Designing a minibinder against the bacterial addiction module toxin RelE

Target sequence: MVMYKLDFSGQGKKCLQLLDREIGQRIFDKLKWLIENVGSVEHLQLKGKYSGLYKLKVGAYRVIYEIDHNKKVITVHKIGHRRDIYK

Starting binder sequence: MSERAFELWIRALELGSESIAKFGGPAYVDYIDTYYRIQDILFSENPDFEEVERLLKKLEEAIQ

The predicted pose of the binder on its target:
């Protein structure tokens, strides 16, 4: 079975430190789901300055991530409220 | 990845969720380095399952 690693960029790690308990738990649960379903998920593509990256929706929060299919790695670059994350 | 490696890796992710649920985002600092070590071992060609279980126990104890 082909599995993807889950990695966090420097900015992604900083975002994790700021999450409160409830949203942080939900984000980690959704990331687990994403990893379990990488091949079947319709990855939601971003445009503009985030072109080539994807978003994961978790309530009012978004996770911006990158997929490297050659290395089998998903890298989380940013986590934040939908109002703030694209700035 | 073997079935055992997959189950242990999923448990590591669950412990991240549980740690944040209990302590919030600052707990991430103590969790993430151990998570990366577990992931690196489990995605290697010959995973040291004893070391992974030791690291998982460390994470579980930190949540207690």
């Amino acid at each position: 079975m082909v599995m993807y690693k889950l990695d966090f960029s420097g900015q992604g790690k900083k975002c994790l430190q700021l999450l409160d308990r409830e949203i942080g738990q939900r984000i980690f649960d959704k990331l687990k789901w994403l990893i379990e379903n990488v091949g079947s998920v319709e990855h939601l593509q971003l445009k503009g300055k985030y072109s080539g990256l994807y978003k994961l929706k978790v309530g009012a929060y978004r996770v911006i991530y990158e997929i490297d299919h050659n290395k089998k790695v998903i890298t989380v670059h940013k986590i934040g409220h939908r109002r703030d994350i694209y700035k | 990845m073997s079935e055992r490696a997959f189950e242990l890796w999923i448990r590591a992710l669950e412990l991240g969720s549980e740690s944040i649920a209990k302590f919030g985002g600052p707990a991430y600092v103590d969790y993430i380095d151990t998570y990366y070590r577990i992931q690196d071992i489990l995605f290697s060609e010959n995973p040291d399952f004893e070391e992974v279980e030791r690291l998982l126990k460390k994470l579980e104890e930190a949540i207690q």

All structures and binding effects here come from computation rather than measurement.

1. A21I enlarges an alanine in the binder's first helix that rests against target Q25. With this edit, the binder is expected to bind less tightly. No reliable bound structure emerges, possibly because a branched side chain needs more room than this spot offers. The starting sequence remains the working design.

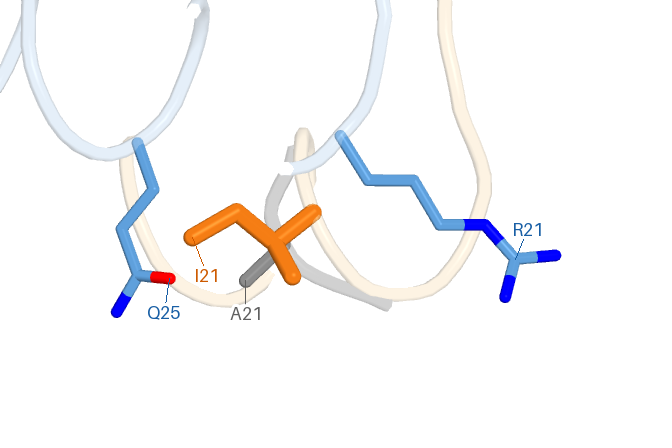
A21I overlaid on the earlier pose near target R21 and Q25, with the old side chain gray, the new one orange and target residues blue. Dashes in these pictures mark polar contacts in a single prediction; the text counts only contacts that most of the models share.

2. I20D replaces a first-helix isoleucine lying against target G24 and F28. The predicted verdict is destabilizing for binding, and the binder cannot be placed with confidence. Burying a carboxylate beside a phenyl ring would probably cost hydration with little in return.

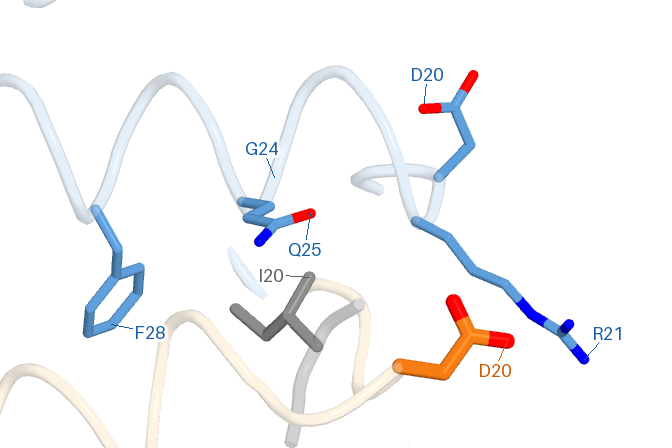
I20D overlaid on the earlier pose near target G24, Q25 and F28.

3. I10A/G25F/Y28R/Q39A spans both interface helices. Binder I10 touches target K32 and E36, while binder G25 shares a backbone hydrogen bond with target L19. Binder Y28 meets target K13, L16 and Q17, and binder Q39 engages target K5 and L6. The set likely disfavors complex formation. It yields no dependable structure, and no single edit can be blamed.

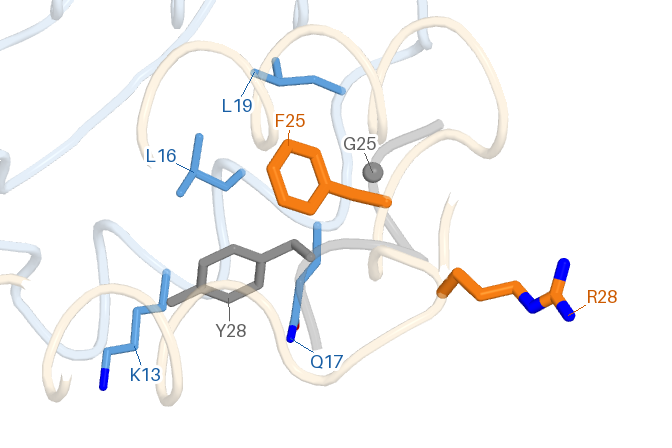
G25F and Y28R with target K13, L16, Q17 and L19.

4. Q39L changes the second-helix glutamine that leans on target K5 and hydrogen-bonds to the target L6 backbone. Predicted binding worsens, leaving the bound geometry uncertain. Leucine's side chain cannot form hydrogen bonds, so it may leave this target strand without a polar partner.

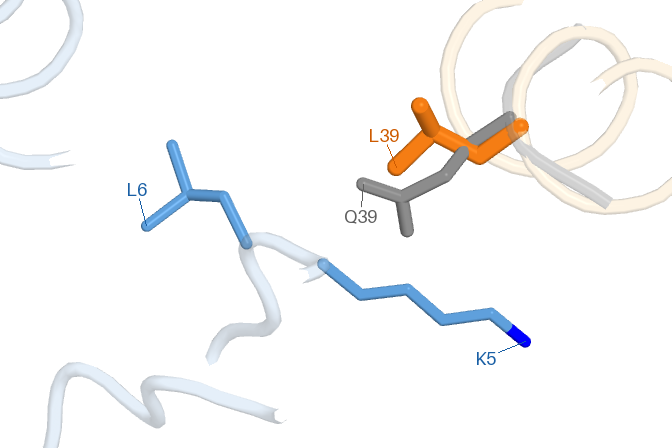
Q39L overlaid on the earlier pose beside target K5 and L6.

5. I20N puts a neutral amide where isoleucine covers target G24 and F28. Introducing it lowers the computed affinity and gives no trustworthy complex. Since aspartate also loses here, the shared problem is probably the loss of hydrophobic bulk rather than charge alone.

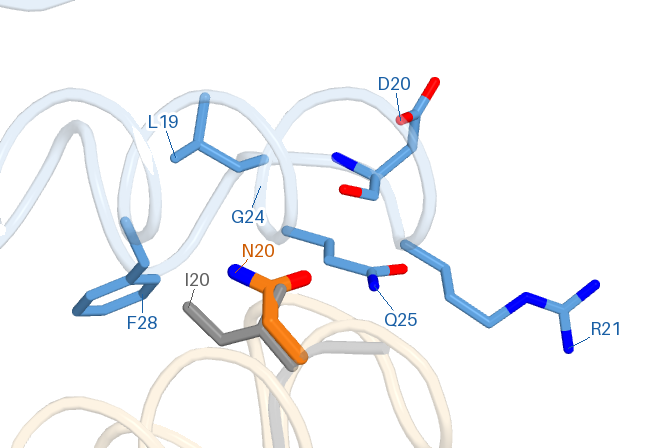
I20N with target G24, Q25 and F28.

6. G24M adds a side chain to a binder loop glycine that only grazes target L19 and R21. The variant is expected to bind less tightly, and its placement is unresolved. Glycine allows backbone angles that other residues resist, which may matter in this turn between helices.

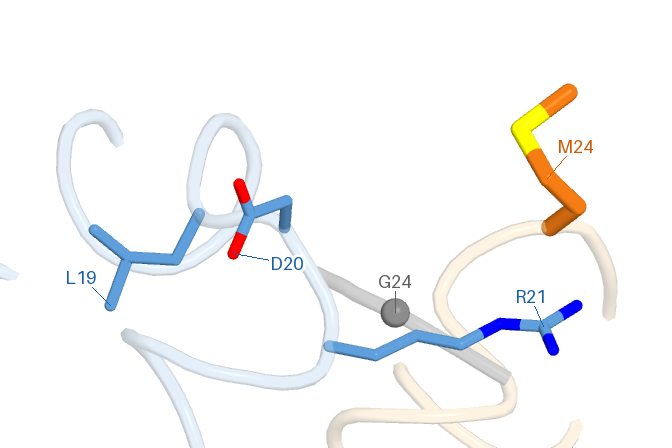
G24M overlaid on the earlier pose near target L19, D20 and R21.

7. A21F installs an aromatic ring where alanine meets target Q25. The edit is modelled as destabilizing for binding, with no convincing bound arrangement. Together with A21I, it suggests that the helix approaches too closely here for a bulky residue.

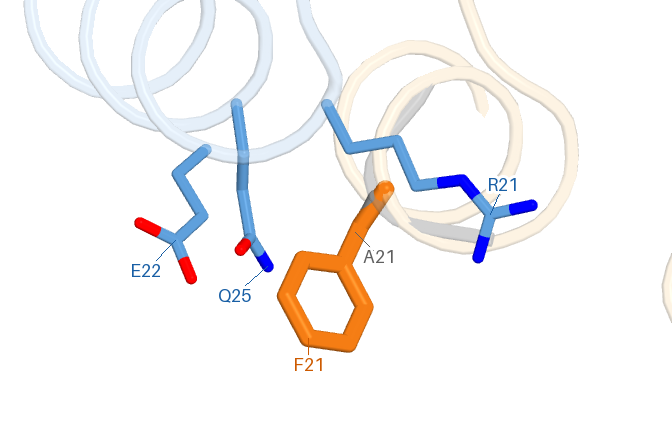
A21F with target R21, E22 and Q25.

8. F6N/L13T/I20V/G24I alters the loop glycine and the first helix's hydrophobic face. Binder F6 touches target M3, binder L13 touches target K32, and binder I20 covers target G24 and F28. The combination likely disfavors complex formation and has no clear binding mode. Reduced packing or a strained turn could each contribute.

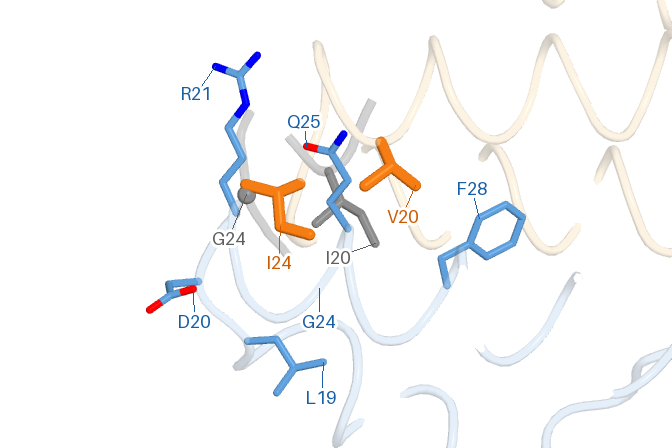
I20V and G24I with target L19, R21, G24 and F28.

9. S17G removes a first-helix serine that hydrogen-bonds to target D29 and the backbone of target Q25. Predicted binding improves, and this variant becomes the working design. The glycine only brushes target Q25 and F28, so the contacts do not explain the gain.

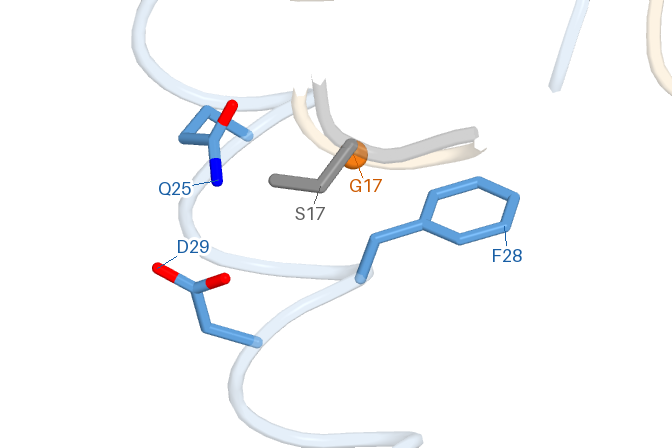
S17G with target Q25, F28 and D29.

10. G25A adds a methyl group at the start of the second helix, where the binder backbone hydrogen-bonds to that of target L19. Introducing it decreases the predicted affinity, and no reliable complex results. Even this small addition may keep the two backbones apart.

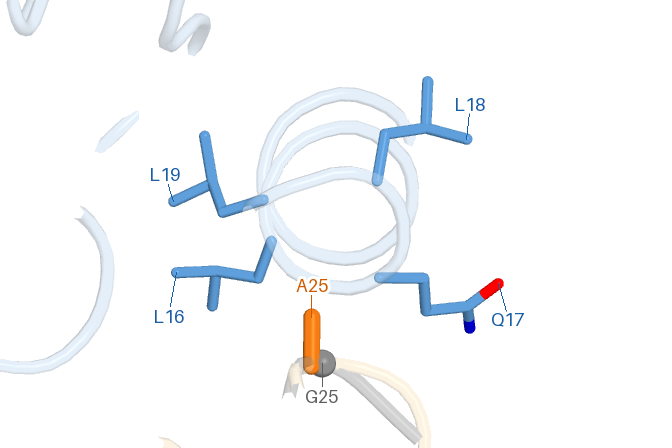
G25A with target L16, Q17, L18 and L19.

11. M1A/F6L/E18Q/Q39E edits binder M1 and F6, both touching target M3, and binder E18, whose backbone hydrogen-bonds to target Q25. It also replaces the glutamine beside target K5 and L6. With these edits, the binder is expected to bind less tightly.

Binder A1, L6 and E39 keep the old contacts, and the leucine also reaches target M1, but binder Q18 has no steady partner. Binder I10 leaves target K32 and E36, and binder Y35 loses a hydrogen bond to the target L6 backbone. These scattered losses may add up, though no edit is isolated.

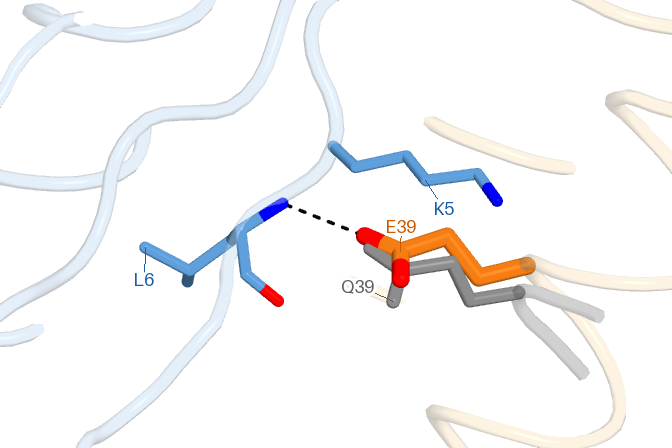
Q39E with target K5 and L6.

12. P26K replaces a proline early in the second helix that scarcely reaches target Q17. The computed verdict is strongly stabilizing for binding, and P26K joins S17G in the working design.

The lysine rests against target Q17. Binder Y28 trades target Q17 for target F8 and F28, and binder V29 gains target K13, while binder E14 loses its packing and salt bridge with target K32. Removing proline's constraint plausibly lets the helix settle with its tyrosine against the target's aromatic rings, so the benefit need not come from the new charge.

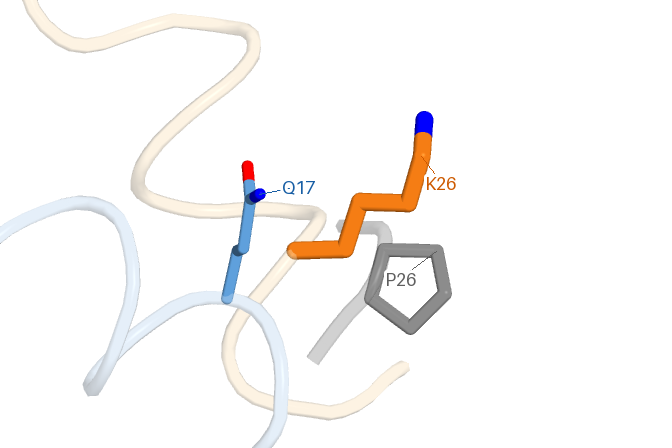
P26K with target Q17.

13. V29I/Y36E/Q39V/F43R runs along the second helix. Binder V29 touches target K13, L16 and Q17, and binder Y36 hydrogen-bonds to target D7 and the target F8 backbone. Binder Q39 engages target K5 and L6, and binder F43 covers target M3, Y4 and K5. The set likely disfavors complex formation by a wide margin.

Binder I29 retains only target Q17, and the hydrogen bonds from positions 36 and 39 vanish. Binder E36 also sits near the like-charged target D7. Those costs probably outweigh a new hydrogen bond from binder R43 to the target K71 backbone.

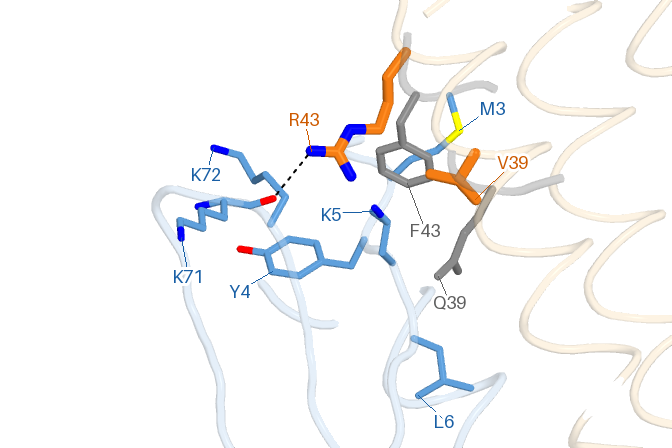
F43R and Q39V with target M3, Y4, K5, L6 and K71.

14. F6R/G17S/S19A/Q39R changes the phenylalanine on target M1 and M3, the glycine grazing target F28, a serine without steady target contact, and the glutamine at target K5 and L6. Introducing the set increases the predicted affinity. All four edits enter the working design, undoing S17G.

Binder R39 keeps glutamine's contacts and adds a salt bridge to target D7, while binder S17 hydrogen-bonds to target Q25 and D29. Binder R6 stays on target M3, and binder W9 gains target K5 and L6, although binder D40 loses its salt bridge to target K5. The added polar pairing may drive the gain, but no edit can take sole credit.

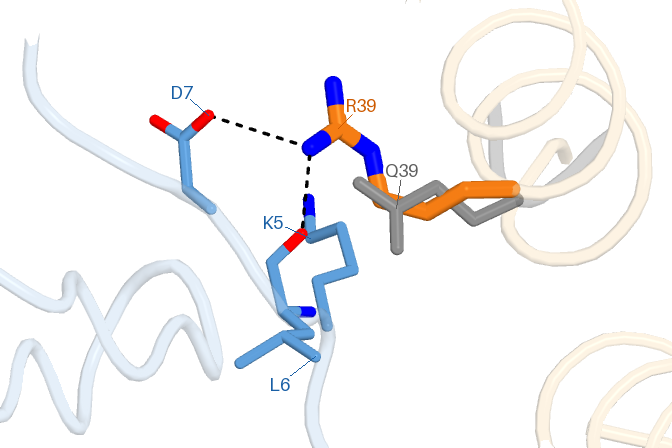
Q39R with target K5, L6 and D7.

15. K22E reverses a charge near the end of the first helix, in glancing contact with target R21. Predicted binding holds about level, and the working design keeps lysine. Glutamate is just as peripheral, probably too loosely engaged for the opposite charges to matter.

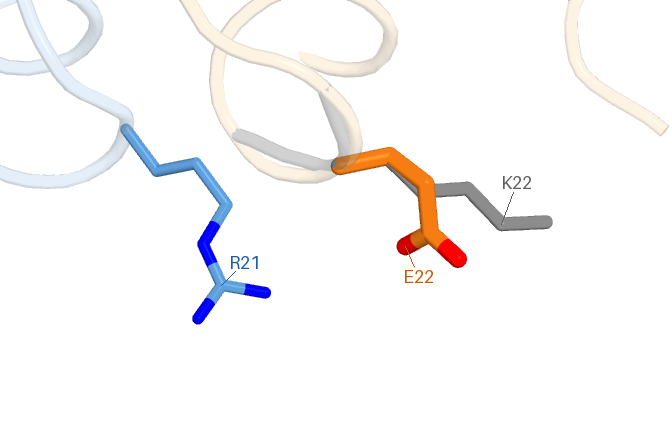
K22E with target R21.

16. G16A/A21S/K22R/V29A edits binder G16 and K22, which skim target F28 and R21 respectively. It also changes the alanine on target Q25 and the valine on target K13, L16 and Q17. The variant is expected to bind less tightly.

Binder A16 now sits against target F28, but binder A29 no longer reaches target L16. Binder W9 loses target K5 and L6, and binder S17 loses its hydrogen bond to target Q25. Thinner packing at position 29 is one possible cause among these simultaneous changes.

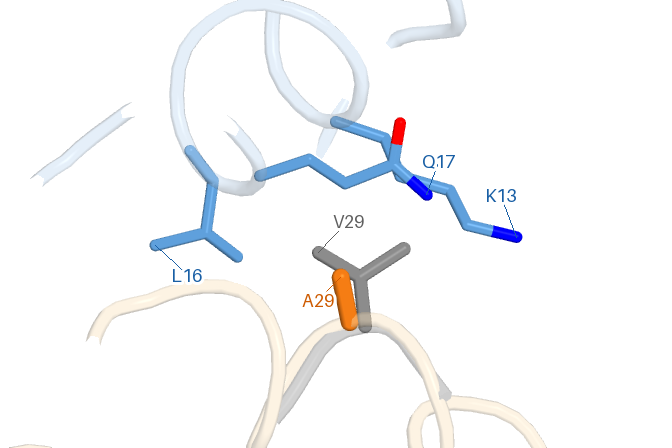
V29A with target K13, L16 and Q17.

17. E14H/F23L/G25F/Y36V changes binder E14 and F23, which lightly touch target K32 and R21 respectively. It also replaces the glycine hydrogen-bonded to target L19 and the tyrosine hydrogen-bonded to target D7 and F8. The set likely disfavors complex formation strongly, and no credible bound structure emerges. Crowding at position 25 would fit the G25A result, and losing the tyrosine may compound it.

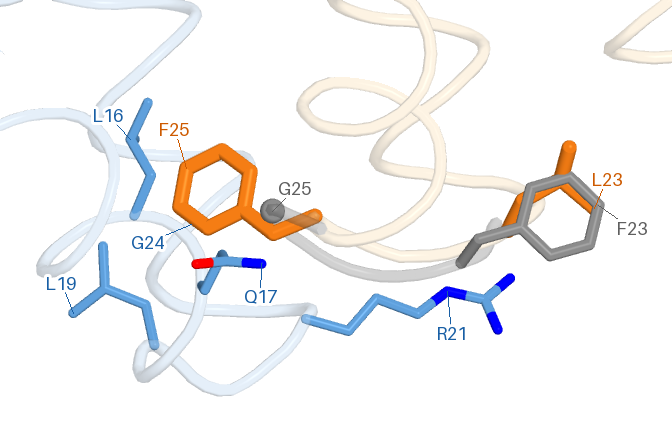
G25F and F23L with target L16, Q17, L19 and R21.

The best design overall is F6R/S19A/P26K/Q39R relative to the start, and it is predicted to bind far better.

Final binder sequence: MSERARELWIRALELGSEAIAKFGGKAYVDYIDTYYRIRDILFSENPDFEEVERLLKKLEEAIQ

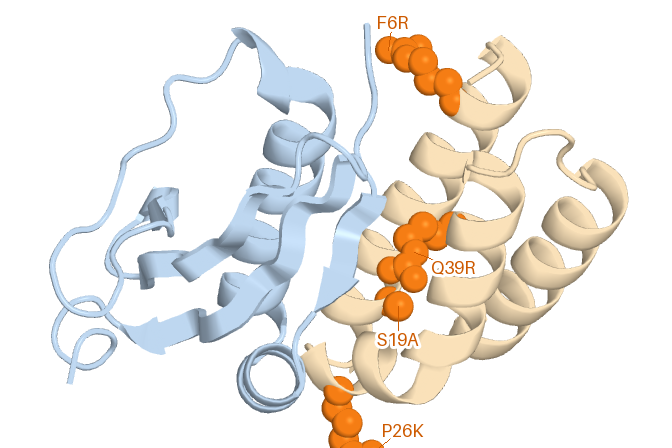
The final complex, with the target pale blue, the binder pale orange and side chains that differ from the start as orange spheres.

The predictions favor a hydrophobic center around target F28, covered by binder L13, I20 and Y28. That tyrosine also reaches target F8 and L16, with binder V29 alongside. At position 26, lysine is much preferred to proline, probably because it allows this packing. Large aromatics at binder W9 and F43 cover the region around target M3 and K5.

Along the target strand from K5 to F8, the favored side chains are long and able to hydrogen-bond. Binder Y36 and R39 each engage both the target backbone and target D7. Binder S17 pairs with target Q25 and D29, though glycine does better in the starting context, so those bonds appear optional. Charge at binder position 22 seems to matter little.

The predictions also favor small residues around the binder's turn, namely A21, G24 and G25. They argue against adding bulk there, putting polar residues at position 20, or using a purely hydrophobic side chain at 39. An acid at 36, beside target D7, also looks unfavorable, though that evidence comes only from a combined variant.